# Side-chain swaps in a minibinder against a DUF1349 domain-containing protein

The starting design is a 67-residue minibinder that lays two helices against a DUF1349 domain-containing protein from Actinomycetes. All structures and outcomes described here are computed, and none is measured.

Target sequence: MAEDLALSELVPIGGTWKGLLFANPKAGVSTTLTWEFSFDFEPLEREFSSATPGLTVDWAVLPEAAWTAMAGLELACDVFAEPVEGSFYYFEHHRYDSVRLTVLEQQETRLRVRATLGGDIDDLGLSVITVEAWLDFEGVYVHLPEKPASVELAAEELAGFTSVDGLVGEDRDFNYLFAPAAG

Starting design: MKKFTREQKKKLFAFSLVEKFKKIEKEKVANGKIDAKKKLKKKILKVLEDMDFSDDDIIEVLFMIDS

Here is the predicted structure of the unmutated complex.
């Protein structure tokens, strides 16, 4: 790392959240809906460069979570106990041992989310990072081993894991994306 | 940890994309669409970018497609 990072330099500016319905039978991964929460920060000026930090909580399992009713959901994971993983990007990805995440509030497609990464195993220099921001919904990808023959069939698969209300499905060649109407 | 890490899950997703790519390419070539690989590569790159794959991961996927 070229320059040390201070917590006081991390100014959250928003981010995104999205879902992934995924299975890989050859690897023993049964069909599961997971969520990704990505937090963006103001770019940082450095002596010879500009850095754009980011915080990601990826592959989070939130059972029975309708995308319209995420408020109040919590996740607390100690490293590798579940698929979820927290990482912080500063010139490169830095993994963290633990992840805590709370969905504090939901207004339609936007979530106010707080996440805490703990256990700085890749030596970023920040033992704990907490962020809170409003995140914008990208939608839910349906990526199954056998691609459903139609958007309607893909919606039926997704409906078993979360609500499809308010989502418009789109064929993406390799999978489907279910997202709120553009607007 | 007996489950997959974030990186391992990304690799599983990438393998799934490569399998789908090769299946679709084979079907299109069999139906006389011999330029299918170039068009499919653009589409798979879009998916990988949308899923925040690194440049190194993207290069690995392209290698698997061509091998």
């Amino acid at each position: 790392m070229a320059e040390d990072l201070a917590l006081s330099e991390l100014v959250p500016i928003g981010g995104t959240w999205k879902g992934l319905l995924f299975a890989n039978p050859k690897a023993g991964v049964s069909t599961t809906l997971t969520w990704e929460f990505s937090f963006d920060f103001e770019p940082l000026e450095r002596e010879f460069s500009s850095a754009t930090p980011g915080l990601t909580v990826d592959w989070a399992v939130l059972p029975e979570a309708a995308w319209t009713a995420m408020a109040g959901l919590e996740l607390a994971c100690d490293v590798f106990a579940e698929p979820v993983e927290g990482s912080f990007y500063y010139f490169e990805h830095h993994r963290y041992d633990s992840v805590r995440l709370t969905v504090l509030e939901q207004q339609e497609t936007r979530l106010r989310v707080r996440a805490t990464l703990g256990g700085d195993i890749d030596d970023l220099g920040l033992s704990v990072i907490t962020v809170e921001a409003w995140l914008d919904f990208e939608g839910v990808y349906v990526h199954l081993p056998e691609k459903p023959a139609s958007v309607e069939l893909a919606a039926e698969e997704l409906a078993g894991f979360t609500s499809v209300d308010g989502l418009v499905g789109e064929d993406r060649d390799f999978n489907y994306l279910f997202a709120p109407a553009a607007g | 940890m007996k489950k997959f890490t974030r990186e391992q899950k990304k690799k599983l997703f990438a393998f799934s994309l490569v399998e789908k790519f090769k299946k679709i390419e084979k079907e299109k070539v069999a139906n006389g669409k011999i330029d299918a690989k170039k068009k499919l590569k653009k589409k798979i790159l879009k998916v990988l970018e949308d899923m925040d794959f690194s440049d190194d991961d993207i290069i690995e996927v392209l290698f698997m497609i061509d091998s």

Binder helix 1 runs from target D58 and W59, past F22 and H143, to F174. Helix 2 also meets target F174, and it and the following loop form salt bridges with target K18, R172 and D173. Each variant is built on and compared with the template, the best design so far.

## Variant 1: K to R at position 9, K to A at position 20

The prediction for this pair is that binding goes down. In the template, binder K9 rests on target W59, while K20 lies against target H143 and F174 and hydrogen-bonds to the L144 and P145 backbone. The variant has no reliable pose, and neither swap can be singled out.

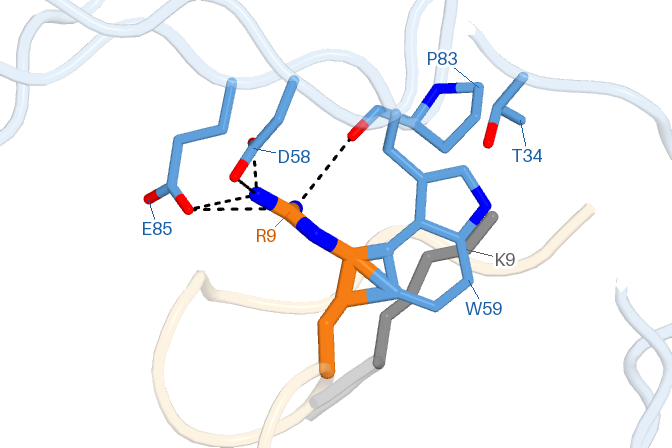
K to R at position 9 near target D58, W59 and E85, with the old side chain gray, the new one orange and target residues blue. Here and below, any dashes link polar atoms that lie close in one sampled model; some don't hold up in repeat predictions, and the text doesn't count them.

## Variant 2: K to H at position 3, M to Q at position 51

If these swaps are built in, the target is expected to find the binder a tighter partner. Binder loop residue K3 has no lasting contact, whereas H3 lies against target V79 and P83 and hydrogen-bonds to the V79 and E82 backbone. In helix 2, Q51 only grazes target K18 and Y141, where M51 was packed. The histidine ring, able both to pack and to hydrogen-bond, may help, but its effect is not isolated. Both swaps enter the template.

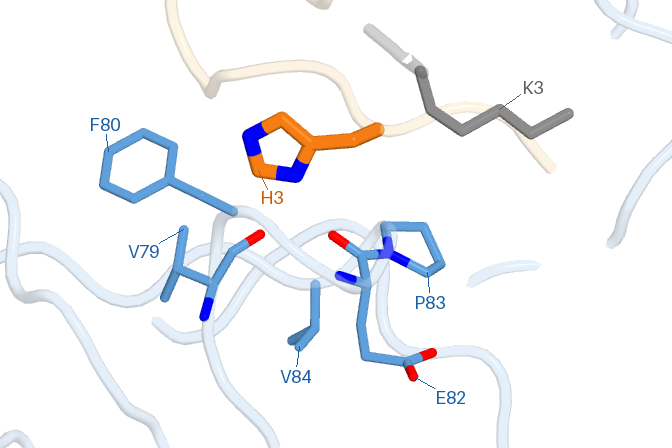
K to H at position 3, with target V79, E82 and P83.

## Variant 3: E to Y at position 19, I to A at position 24

Upon these swaps, the complex is predicted to form far less readily. Binder E19 pairs with target K26, and I24 touches target F174. The variant cannot be placed with confidence, perhaps because helix 1 loses both a charge and nonpolar bulk.

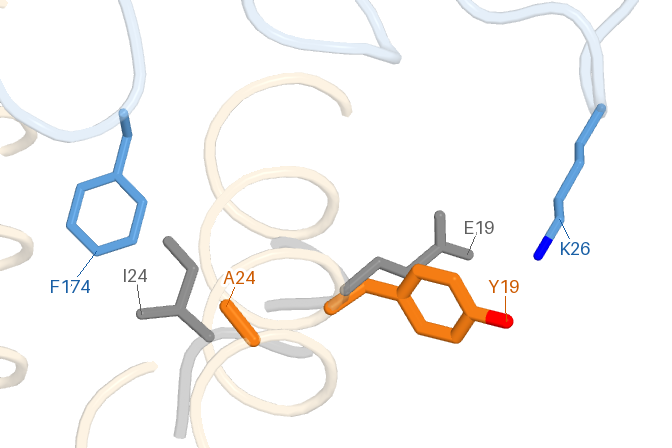
E to Y at position 19 and I to A at position 24, overlaid on the template pose with target K26 and F174.

## Variant 4: K to R at position 9

With this swap in place, modelled engagement of the target is far worse than the template's. Binder K9, in helix 1, lies against target D58 and W59 and forms a salt bridge with D58. Arginine yields no dependable pose. Since the charge is preserved, its larger, flat guanidinium group probably suits the site less well.

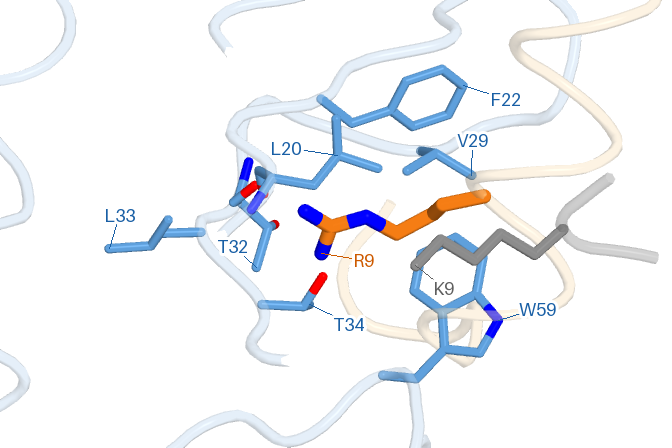
K to R at position 9, overlaid on the template pose with target F22, T32 and W59.

## Variant 5: L to Q at position 12, K to A at position 20

Checked in silico, this pair looks like a large downgrade. Binder L12 covers target F22, and K20 reaches target H143 to P145 and F174. No trustworthy arrangement emerges afterward. Both swaps reduce the nonpolar surface facing aromatic rings, a plausible shared cost.

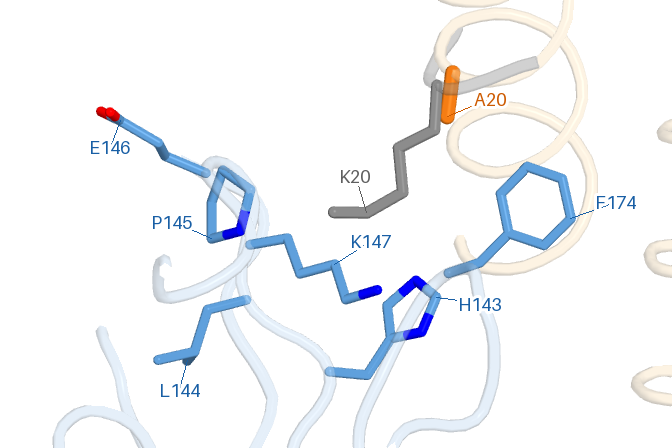
K to A at position 20, overlaid on the template pose with target H143, P145 and F174.

## Variant 6: K to Q at position 9, L to I at position 17

With these swaps, the modelled complex seems much more loosely bound. Glutamine lacks the charge that pairs binder K9 with target D58, and isoleucine branches differently where L17 meets target H143 and F174. Either could matter, but the new contacts are uncertain.

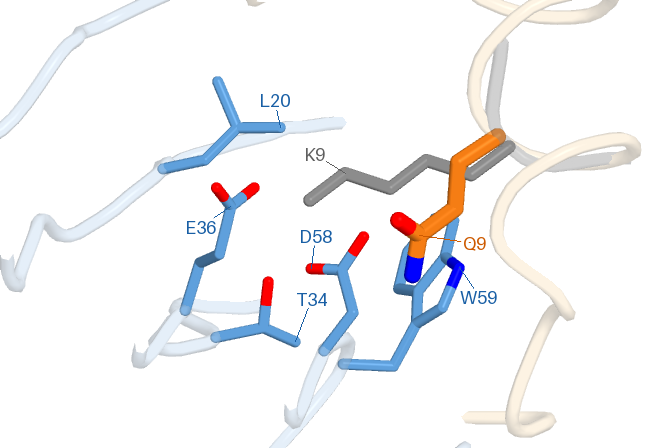
K to Q at position 9, overlaid on the template pose with target D58 and W59.

## Variant 7: H to V at position 3, K to I at position 20

The computed call for this pair is that binding is down. Binder V3 merely brushes target V79, F80, E82 and P83, without the hydrogen bonds of H3. Binder I20 keeps the lysine's contact with target H143 and F174 but loses its bonds to the target backbone. These losses may outweigh gains elsewhere, including a bond from binder K23 to the backbone of target P145.

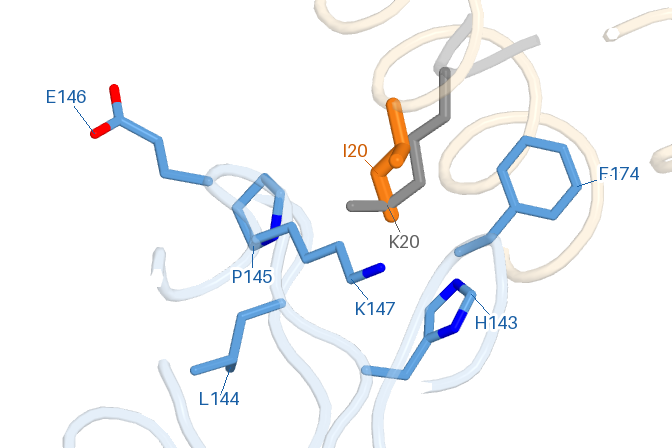
K to I at position 20, with target H143, P145 and F174.

## Variant 8: R to T at position 6

If this swap is made, the binder is predicted to be a far looser partner. Binder R6, early in helix 1, leans on target H93 and bonds through its own backbone to target E85. Threonine leaves the pose unresolved. It may be too short to reach H93, and it removes a positive charge near acidic target residues.

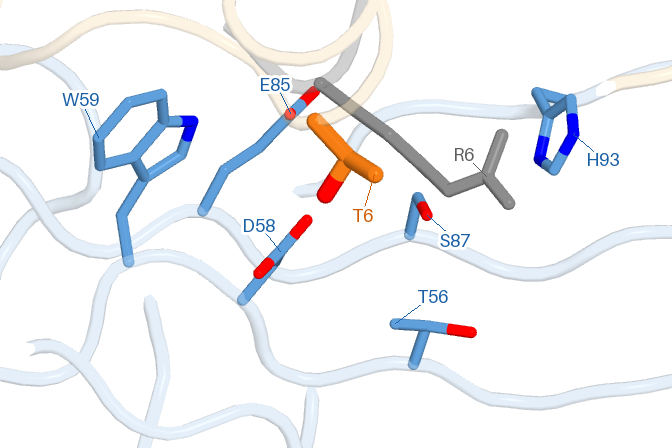
R to T at position 6, overlaid on the template pose with target D58, E85 and H93.

## Variant 9: K to R at position 9, L to D at position 17

After these swaps, the complex is expected to form much less readily. Binder K9 contacts target D58 and W59, and L17 contacts target H143 and F174, but their replacements cannot be located reliably. Aspartate probably suits those rings poorly, although R9 alone already brings a large predicted loss.

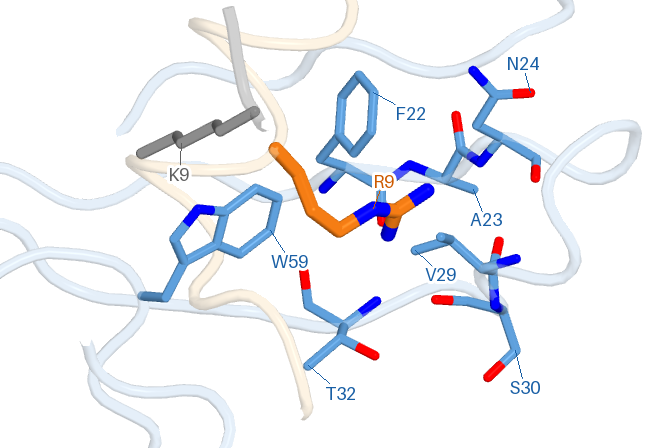
K to R at position 9, overlaid on the template pose with target F22, V29 and W59.

## Variant 10: R to H at position 6, E to W at position 19

With both in place, the target is predicted to be engaged far worse than by the template. Rings replace binder R6, beside target H93 and E85, and binder E19, the partner of target K26. No credible pose results. Loss of either charge could contribute.

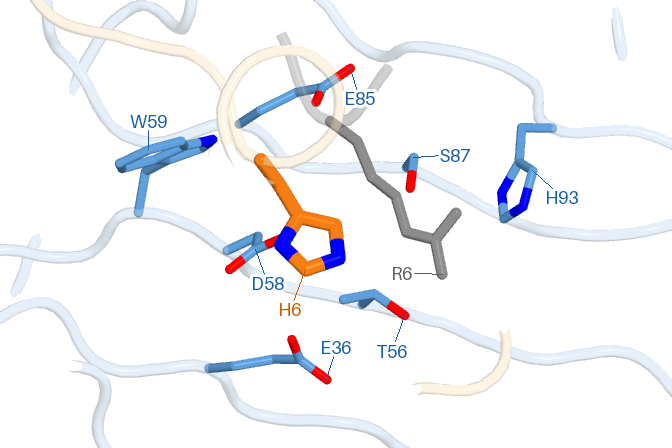
R to H at position 6, overlaid on the template pose with target D58, E85 and H93.

## Variant 11: L to Y at position 12, K to L at position 46

Assessed computationally, this pair looks like a major downgrade. Binder L12 sits on target F22, while K46 in helix 2 lies near the like-charged target R172. Leucine should relieve that repulsion, so crowding by tyrosine is one possibility, but the variant's placement is too uncertain to tell.

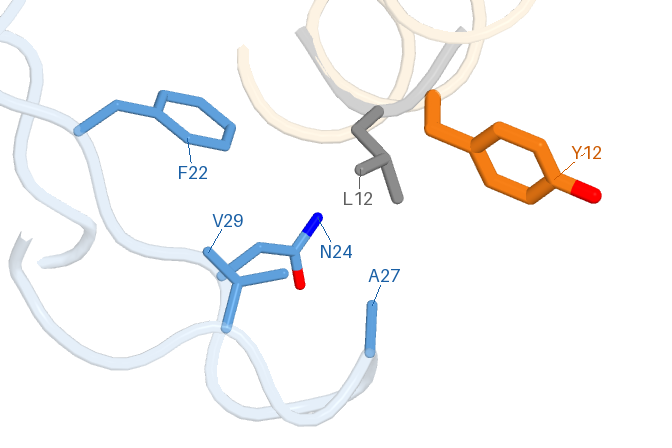
L to Y at position 12, overlaid on the template pose with target F22, N24 and A27.

## Variant 12: M to Y at position 1, K to R at position 9

With these swaps, the computed complex seems far more loosely bound. Binder M1 nestles among target V29, T32, W59 and P83, and K9 pairs with target D58. The variant finds no convincing pose. Because R9 alone behaves likewise, little can be inferred about the tyrosine.

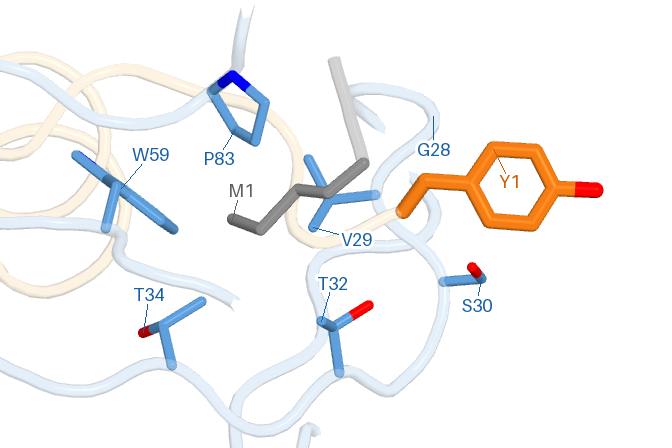
M to Y at position 1, overlaid on the template pose with target V29, T32, W59 and P83.

## Variant 13: K to R at position 46

The prediction for this swap is that binding goes up. Like the lysine, binder R46 is close to the positive target R172, but it now packs against that residue and forms salt bridges with target E170 and D173. Its longer reach and broader charged group likely let attraction outweigh repulsion. R46 joins H3 and Q51 in the template.

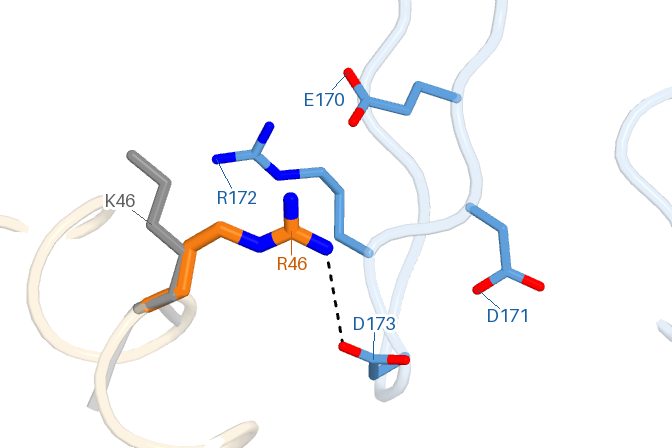
K to R at position 46, with target E170, R172 and D173.

## Variant 14: K to Y at position 43, R to Y at position 46

If both tyrosines are introduced, the target is expected to find a much looser partner. Binder K43 forms a salt bridge with target D173, as R46 does with E170 and D173. The new pose is undetermined, plausibly because neutral rings cannot replace these charge pairs.

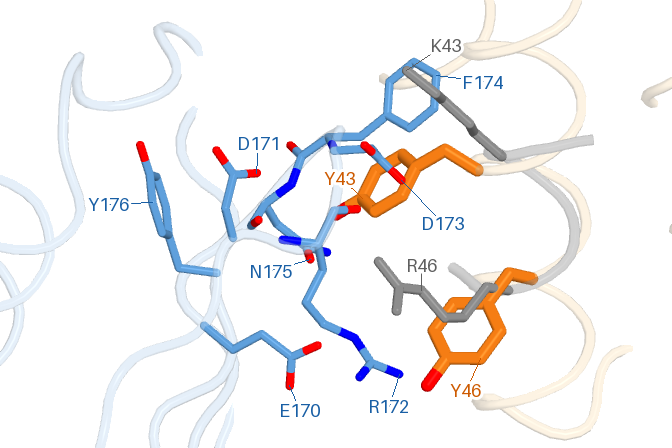
K to Y at position 43 and R to Y at position 46, overlaid on the template pose with target E170, R172 and D173.

## Variant 15: E to D at position 19, K to V at position 20

Upon these swaps, the complex is predicted to form more readily. Binder E19 only skims target K26 in this template, whereas the shorter D19 makes a salt bridge. Binder V20 gives up the lysine's backbone bonds and contact with target H143, resting on target P145 and F174. Elsewhere, binder K9 gains hydrogen bonds to the backbone of target D58 and P83. The compact pair may seat helix 1 better, though their contributions are not separated. Both are carried forward.

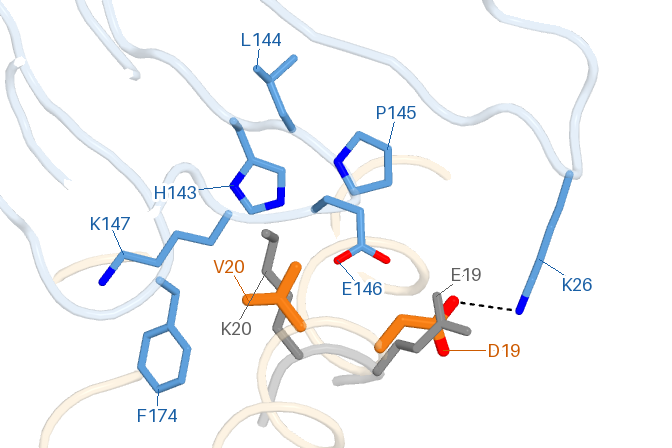
E to D at position 19 and K to V at position 20, with target K26, P145 and F174.

## Variant 16: K to R at position 9, S to N at position 67

With this pair in place, predicted engagement is worse than the template's. Binder R9 stays against target W59 but trades the lysine's backbone bonds for salt bridges with target D58 and E85. Binder S16 also loses its hold on target F22 and H143, suggesting that accommodating arginine shifts the helix. Binder position 67 makes no persistent contact before or after.

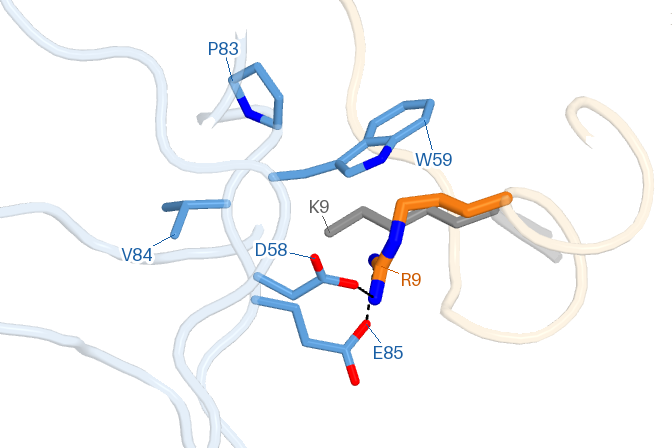
K to R at position 9, with target D58, W59 and E85.

## Variant 17: K to R at position 9, I to A at position 44

Checked in silico, these swaps look like a steep downgrade. Binder K9 bonds to the target backbone beside W59, and I44 presses on target F174. The variant has no well-defined pose. Alanine may leave a gap beside F174, but arginine could account for the result.

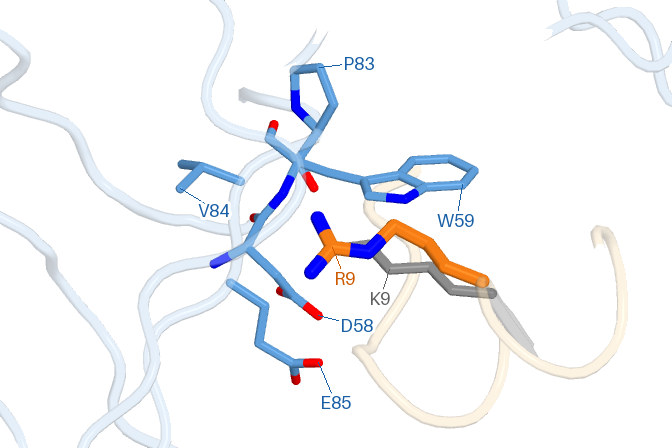
K to R at position 9, overlaid on the template pose with target D58, W59 and P83.

## Variant 18: F to D at position 15, K to I at position 43

With these swaps, the modelled complex seems much more loosely bound. Binder position 15 scarcely reaches target N24 in either form. Binder I43 touches target D173 and F174 but lacks the lysine's salt bridge to D173, and binder S16 loses its hydrogen bond to target H143. The missing charge pair is a likely factor, although aspartate may also destabilize helix 1.

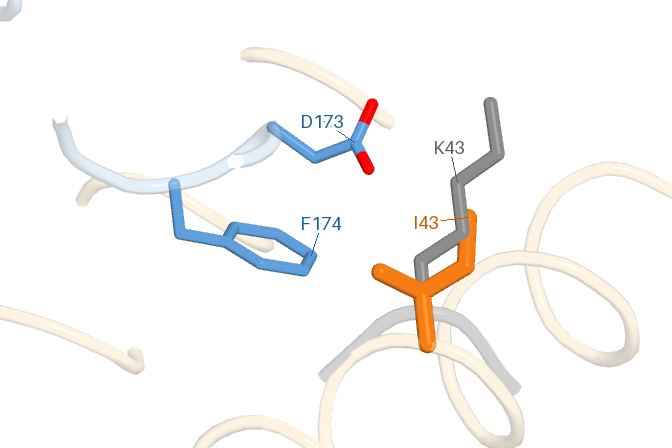
K to I at position 43, with target D173 and F174.

## The final design and what the target favors

Variant 15 is the best design overall and is predicted to bind far better than the start. It carries H3, D19, V20, R46 and Q51.

Final design: MKHFTREQKKKLFAFSLVDVFKKIEKEKVANGKIDAKKKLKKKILRVLEDQDFSDDDIIEVLFMIDS

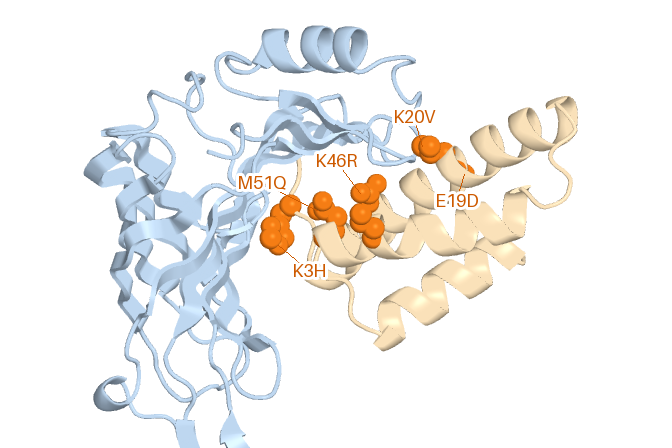
The final complex, with the target pale blue, the binder pale orange and side chains that differ from the start as orange spheres.

The predictions favor a nonpolar center, with binder L12 and F13 on target F22 and binder L17, V20, F21, I24, L40, I44 and V47 around target F174. Near the binder's N-terminus, they favor lysine at position 9 beside target D58 and W59, and arginine at position 6 against target H93. On helix 2, they favor positive charge at positions 43 and 46, particularly arginine at 46, facing target E170 and D173.

Single swaps support the choices at positions 6, 9 and 46. Histidine at position 3 bonding to the target backbone, aspartate at 19 opposite target K26, and valine at 20 are favored only as parts of paired swaps.

The clearest things to avoid are arginine at position 9, where equal charge does not make an equal fit, and threonine at position 6. Paired swaps also argue, less directly, against trimming the nonpolar center to alanine, making it polar, or replacing salt-bridging residues with aromatic or aliphatic ones.